Student: A phenylalanine sits beside two arginines on a loop of our target, the hydrogenase maturation factor HypA from Eubacteriales.

The target sequence is: MHDYHKAADFLKEATEKAEAAGKKKVTVINIAVGEDSGYSGESIQMYFEDLSKGTVCEGAQMNVRSVKSKLRCPKCNELFERKRFDFSCPTCGTQGEPSEVGREVKIESIEME

The starting minibinder is: SKAVLNQIKGMLKTALKTAIELGMKPKDAKRFRSLVNEFIDNVVPKQLGDPGDKLLMQLMIFKQAVRLGSSKEVINHIVHNIMKLIKKVKAN

This is the structural model for those sequences.
Amino acid sequence: MHDYHKAADFLKEATEKAEAAGKKKVTVINIAVGEDSGYSGESIQMYFEDLSKGTVCEGAQMNVRSVKSKLRCPKCNELFERKRFDFSCPTCGTQGEPSEVGREVKIESIEME
Amino acid sequence: SKAVLNQIKGMLKTALKTAIELGMKPKDAKRFRSLVNEFIDNVVPKQLGDPGDKLLMQLMIFKQAVRLGSSKEVINHIVHNIMKLIKKVKAN
Repeated sequence: MHDYHKAADFLKEATEKAEAAGKKKVTVINIAVGEDSGYSGESIQMYFEDLSKGTVCEGAQMNVRSVKSKLRCPKCNELFERKRFDFSCPTCGTQGEPSEVGREVKIESIEME
Repeated sequence: SKAVLNQIKGMLKTALKTAIELGMKPKDAKRFRSLVNEFIDNVVPKQLGDPGDKLLMQLMIFKQAVRLGSSKEVINHIVHNIMKLIKKVKAN
């Protein structure tokens, strides 16, 4: 139900923005979902469609941008994409640490009419 | 990758002590630690493919979150992700 609650959060956020804009109808919601976030963009889309019925978001198209994970080298302070089962900085070999990149789950933009 | 697993296993013990002090129930911490250790002891993550790689990353995220003093909600979310990945692997 993890993805369900996130879809409900997005519905609330989008609805609040639409109300603030003069009760407009939401037509597009663009979201970013990191590959390390623990969320499934597809599941969020499915729950959102169901939850949005009867709201200003009913029928809105939800687009998902998948964000690849990056680590940060604590020595070089450099962001890098990791290879599978390899957390080493390509510059210095130090084990990377998780970064904020690839852990997102957020609305990037909303289109309204 | 095995060296990374052993490092995470050792740090899991220390991190869970801190998580209990921050409000994680001791029963949940013991269960979580036991499941992760059993998984590490019985499975080589490379043999698991993508689920194993994702699990290692989530364990590193857990270690970081505890070290940084993240909220109970953040820590619980990461624990949920780890448990979901372990269950998926066990079902195969």

How does the binder meet that loop?

Tutor: Its third helix lies against that phenylalanine, target F85, along with R82, R84, F87 and P98. Its fourth helix reaches target H2 and Y39. Every verdict on binding comes from a computed assessment of a predicted structure, so neither is measured.

Student: What's the likely effect of the binder swaps D53W+Q64M?

Tutor: Likely a large loss in binding. Binder D53 forms a salt bridge with target R82 and a hydrogen bond to the F85 backbone, while Q64 hydrogen-bonds to target R103 and the P98 backbone. Hydrophobic replacements probably can't reproduce those bonds, and no reliable complex is predicted.

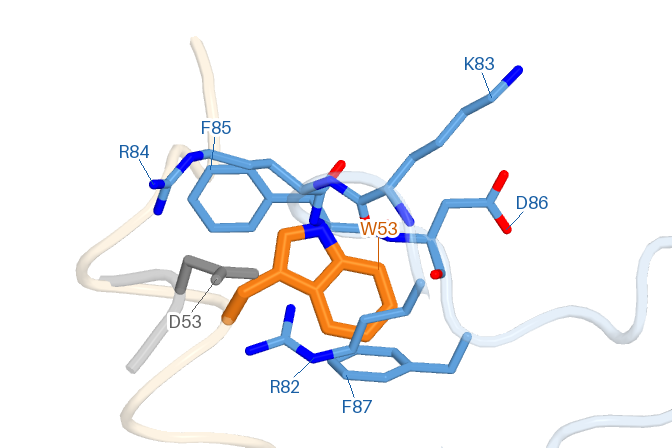
D53W is overlaid on the earlier pose near target R82 and F85, with the old side chain gray, the new one orange and target residues blue. The close-ups each come from a single predicted structure, whose polar contacts are dashed; the text counts only contacts that most of the models share.

Student: Does M60Q+H77N hurt binding?

Tutor: No, predicted binding is essentially unchanged. Glutamine keeps M60's contact with target F87 but loses Q95 and P98, and asparagine gives up H77's hydrogen bonds to target H2 and S37. New contacts, including a salt bridge from binder K84 to target D3, may compensate. The starting design remains the current lead.

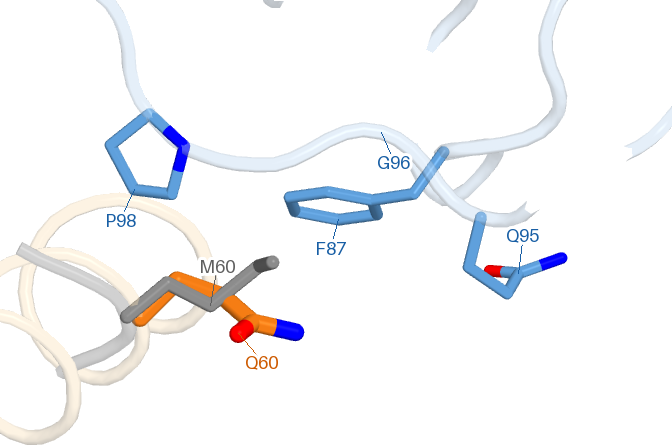
M60Q is shown with target F87, Q95 and P98.

Student: Suppose D53Y+M57E were introduced. What would happen?

Tutor: Binding would probably weaken sharply. Binder M57 nestles among target D36, L71, R82 and P98, where glutamate would put charge beside a leucine and an aspartate. Tyrosine also removes D53's salt bridge, so either swap could explain why no convincing pose emerges.

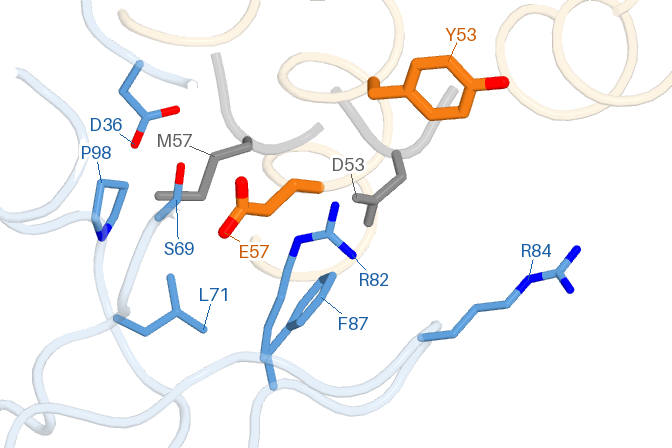
M57E and D53Y are shown with target D36, L71, R82 and R84.

Student: Might Q58F+H77E be expected to bind more poorly?

Tutor: No, binding should be similar. Binder Q58 trades a hydrogen bond to the target D36 backbone for packing against that residue, and E77 replaces histidine's contacts with a hydrogen bond to target Y39. Both positions seem adaptable, but neither swap is kept.

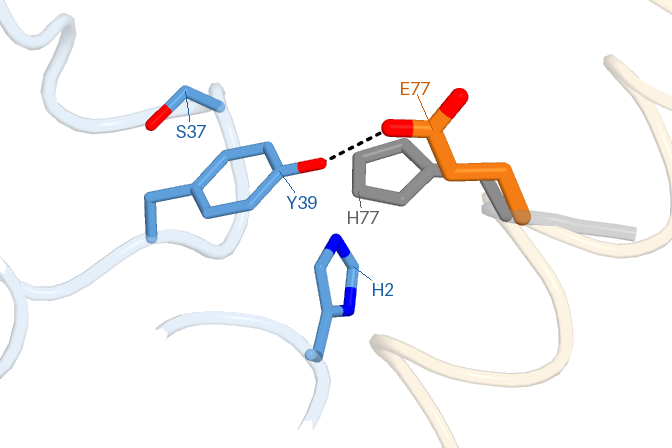
H77E is shown with target H2, S37 and Y39.

Student: Before I put E38K+M60A on the order sheet, does it hurt binding?

Tutor: No, it's predicted to help. Alanine still touches target F87 and P98, while binder M57 gains target F87 and binder I61 gains target D36. A smaller side chain may let the helix settle closer. Position 38, on the second helix, has no lasting target contact either way, but the two effects can't be separated. This design becomes the current lead.

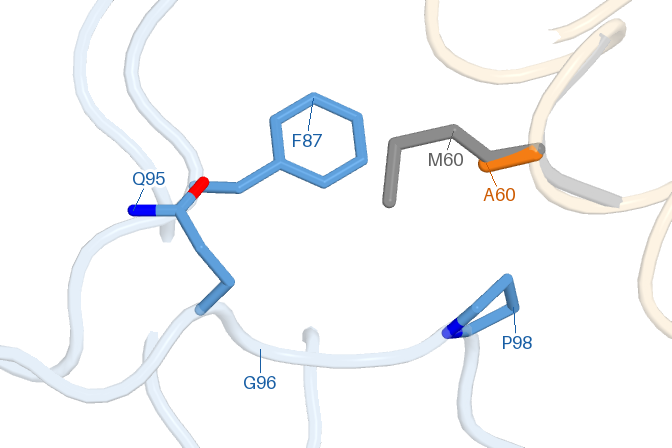
M60A is shown with target F87, Q95 and P98.

Student: What's the likely effect of M57I+I86L?

Tutor: Likely a large loss. Binder M57 now spans target D36, L71, R82, F87 and P98, whereas I86, on the fourth helix, makes no stable contact. The design has no dependable pose, perhaps because the shorter, branched isoleucine fits poorly where flexible methionine reaches in.

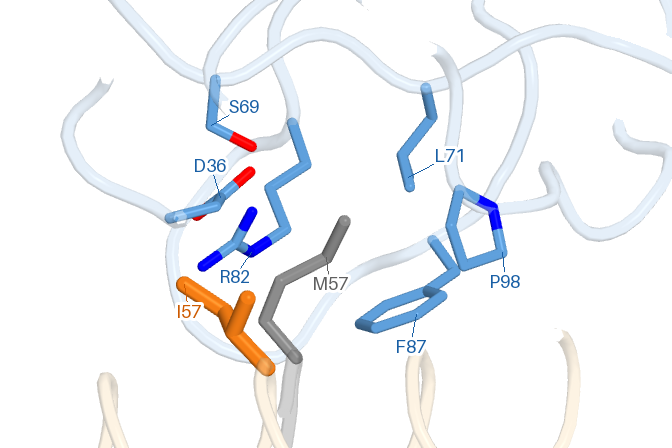
M57I is overlaid on the earlier pose near target L71, R82 and F87.

Student: Does M57I+Q58Y hurt binding?

Tutor: Yes, predicted binding falls steeply. Tyrosine removes the amide that bonds to target D36, and again the binder can't be placed reliably. Since position 58 tolerates phenylalanine in an earlier design, M57I is the likelier cause.

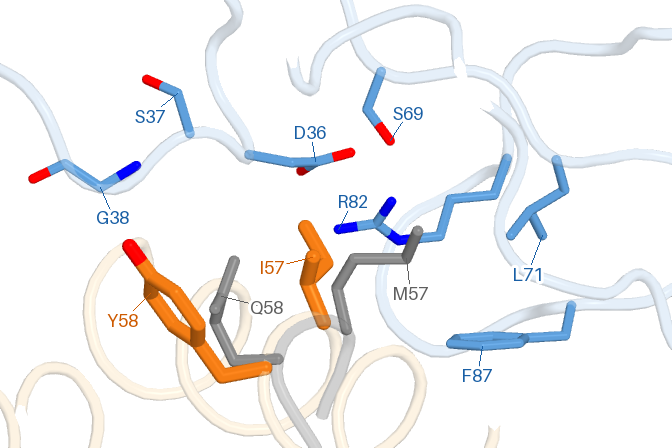
M57I and Q58Y are overlaid on the earlier pose near target D36, S37 and L71.

Student: Suppose it were M57I+Q58H instead?

Tutor: Binding would probably be far weaker too. Histidine could in principle donate Q58's hydrogen bond, yet no credible complex forms. Three different partners with the same result point toward M57I, though it never appears alone.

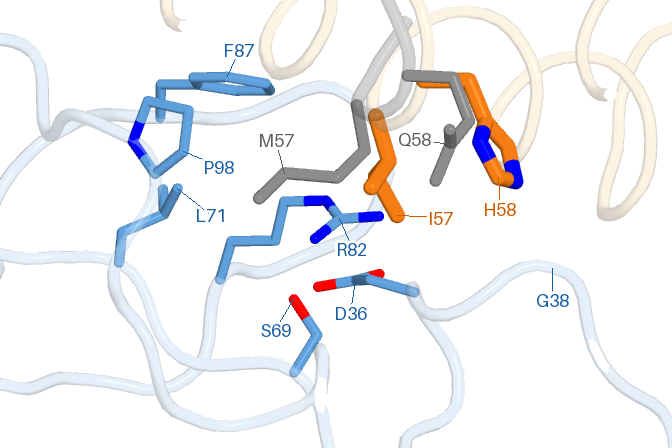
M57I and Q58H are overlaid on the earlier pose near target D36, G38 and L71.

Student: Might Q64I+H80Y bind more poorly?

Tutor: Yes, much poorer binding is expected. Isoleucine can't make Q64's hydrogen bonds to target P98 and R103, and tyrosine adds bulk where binder H80 rests against target H2. Without a trustworthy pose, either could be responsible.

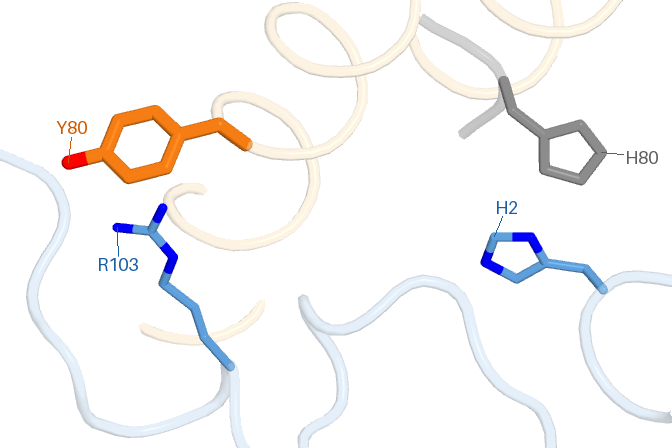
H80Y is overlaid on the earlier pose near target H2 and R103.

Student: Before I order G49N+D50P, does it hurt binding?

Tutor: Yes, modelled binding suffers badly, with no settled pose. Binder G49, in a loop, only grazes target R84 and F85, while D50 forms a salt bridge with R84. Proline removes that charge, and both swaps could distort the turn into the third helix.

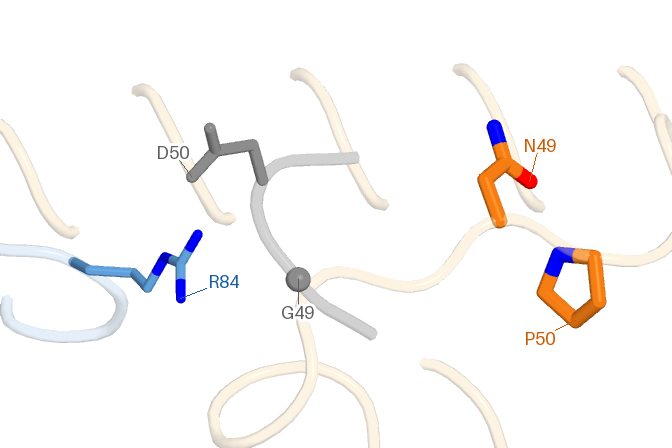
G49N and D50P are overlaid on the earlier pose near target R84.

Student: Does D53A+A60D weaken binding?

Tutor: Yes, greatly, according to the prediction. Alanine drops D53's bonds to target R82 and F85, while aspartate at 60 would press a charge against the nonpolar target F87 and P98. Both plausibly contribute to the lack of a clear binding mode.

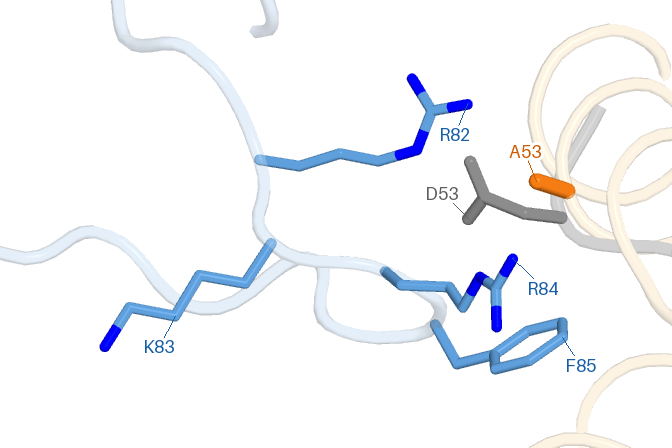
D53A is overlaid on the earlier pose near target R82, R84 and F85.

Student: What's the likely effect of D53S+K84R?

Tutor: Likely a large loss. Serine is polar but lacks the charge to pair with target R82. Binder K84 hydrogen-bonds to the target G38 backbone in the current lead, and the new pose is too uncertain to show whether arginine does likewise.

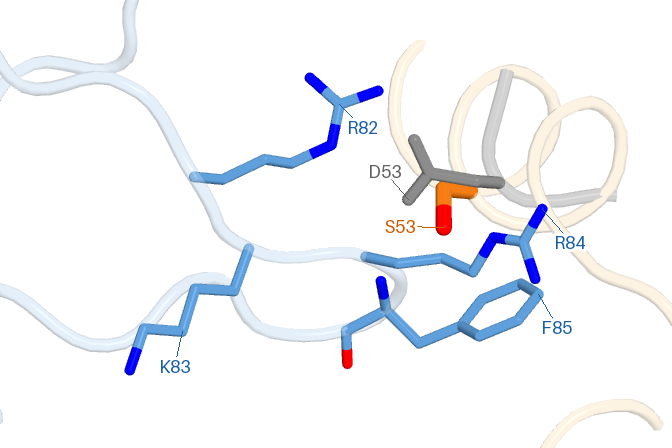
D53S is overlaid on the earlier pose near target R82 through F85.

Student: Does G49W+D53Q hurt binding?

Tutor: Yes, a severe drop is predicted, without a reliable complex. Glutamine can hydrogen-bond, but it is neutral and longer than aspartate, so it may match target R82 and F85 poorly. Tryptophan could also strain the binder loop beside target R84.

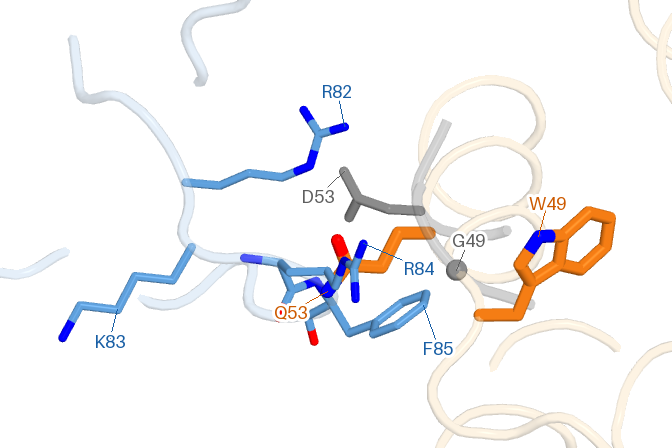
D53Q and G49W are overlaid on the earlier pose near target R82, R84 and F85.

Student: Suppose D53L+Q64N were introduced?

Tutor: Binding would probably weaken drastically. Leucine has roughly aspartate's shape without its charge, and asparagine may fall short of target P98 and R103. Every design replacing binder D53 loses its defined pose, which suggests the aspartate matters, although each carries a second swap.

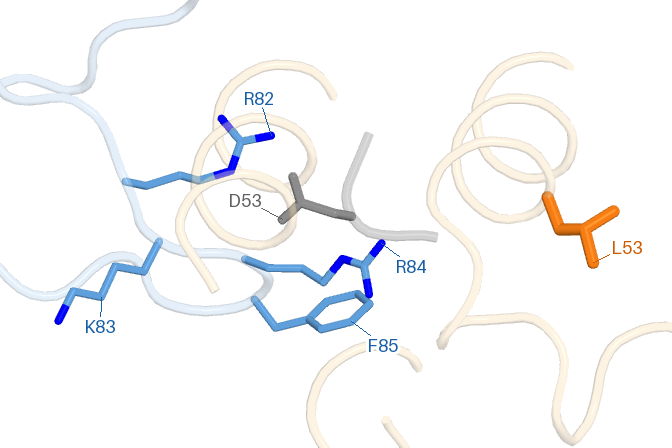
D53L is overlaid on the earlier pose near target R82 and F85.

Student: Might N76F+K90L be expected to bind more poorly?

Tutor: No, it should bind far better. Both positions lie on the binder's fourth helix, and neither holds a target contact before or after, so the contacts don't explain the gain. Better packing within the binder is only a guess. Both swaps join the current lead.

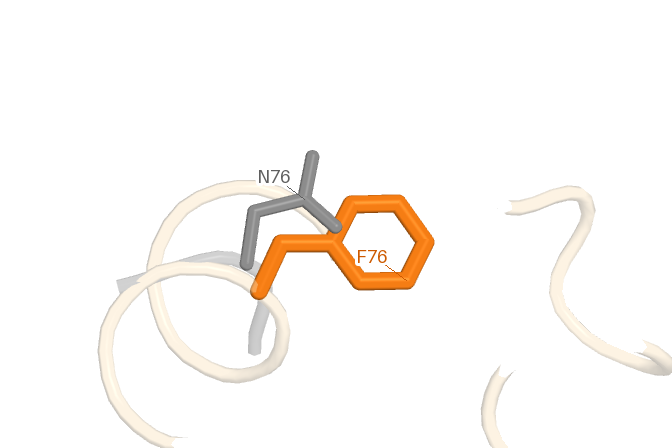
N76F is shown with no target residue close enough to draw.

Student: Before I put G52Y+K54W on the order sheet, does it hurt?

Tutor: No, it's predicted to be essentially neutral. Tyrosine packs against target F85, which binder G52 only brushes, and position 54 skims target R82 as either lysine or tryptophan. Extra aromatic bulk here seems to add little, and the current lead stays.

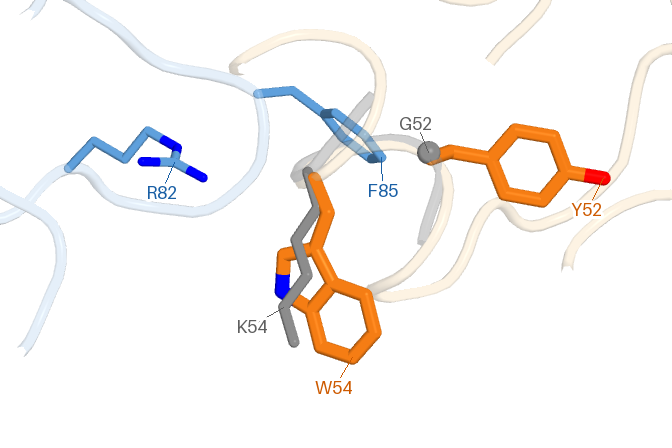
G52Y and K54W are shown with target R82 and F85.

Student: Does D50E+K54A weaken binding?

Tutor: No, computed binding looks unaffected. Glutamate loses D50's salt bridge and only grazes target R84, while position 54 stays at the fringe of target R82. That bridge appears dispensable here, though a nearby negative charge may still help. Neither swap is kept.

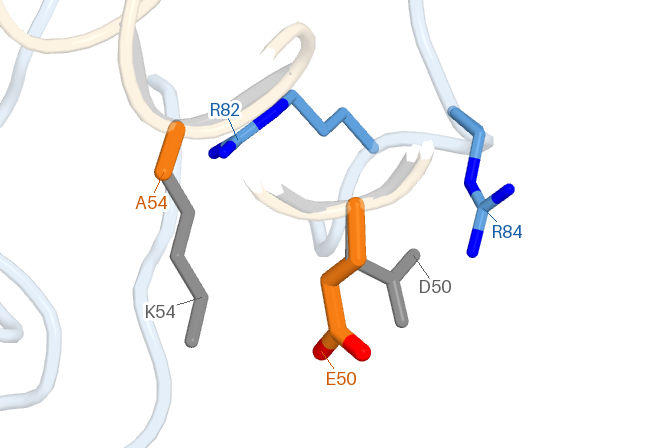
D50E and K54A are shown with target R82 and R84.

Student: What's the likely effect of M57N+H77G?

Tutor: Likely a loss in binding. Asparagine hydrogen-bonds to target D36, S69 and R82 but gives up methionine's packing against L71, F87 and P98. Glycine loses H77's hold on target H2, S37 and Y39, and may loosen the helix. The new polar bonds apparently don't repay those combined losses.

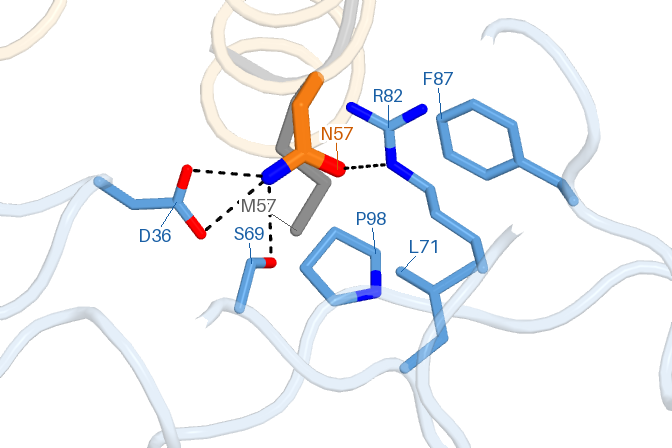
M57N is shown with target D36, S69, L71 and R82.

Student: Does D50A+I61M hurt binding?

Tutor: Yes, heavily in the prediction, with no convincing pose. Alanine removes the charge facing target R84, and methionine reshapes the side chain fitted against target D36, P98 and R103. Since D50E gets by without the salt bridge, I61M is a suspect, but losing the charge altogether could also matter.

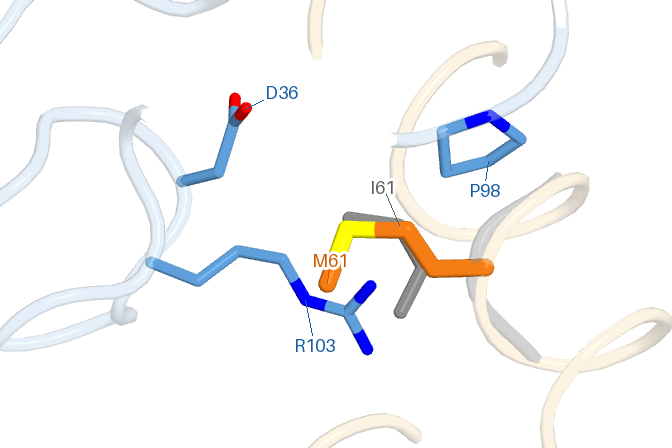
I61M is overlaid on the earlier pose near target D36, P98 and R103.

Student: Which design comes out best overall?

Tutor: The one carrying E38K+M60A+N76F+K90L, which is predicted to bind far better than the start, with a confidently modelled interface.

Its sequence is: SKAVLNQIKGMLKTALKTAIELGMKPKDAKRFRSLVNKFIDNVVPKQLGDPGDKLLMQLAIFKQAVRLGSSKEVIFHIVHNIMKLIKKVLAN

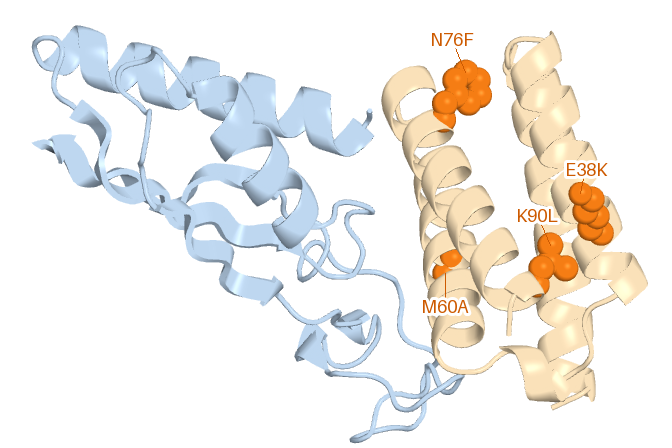
The final complex shows the target in pale blue and the binder in pale orange, with side chains that differ from the start as orange spheres.

Student: So what does this target want from a binder?

Tutor: The predictions favor a helix with a hydrophobic middle and polar anchors on either side. Aspartate at binder 53 pairs with target R82 and the F85 backbone, and glutamine at 64 bonds to target P98 and R103. Between them, binder L56, a flexible M57 and I61 cover target F85, F87, L71 and P98, with alanine sufficient at 60.

They also favor F76 with L90 in the binder, for reasons the contacts leave open. Binder positions 52, 54, 58 and 77 tolerate some variety, and 50 accepts either acidic residue. Because the swaps come in pairs, each single-position lesson is an inference, but the predictions argue against replacing D53 or Q64, putting isoleucine or a polar residue at 57, or changing I61 while removing the charge at 50.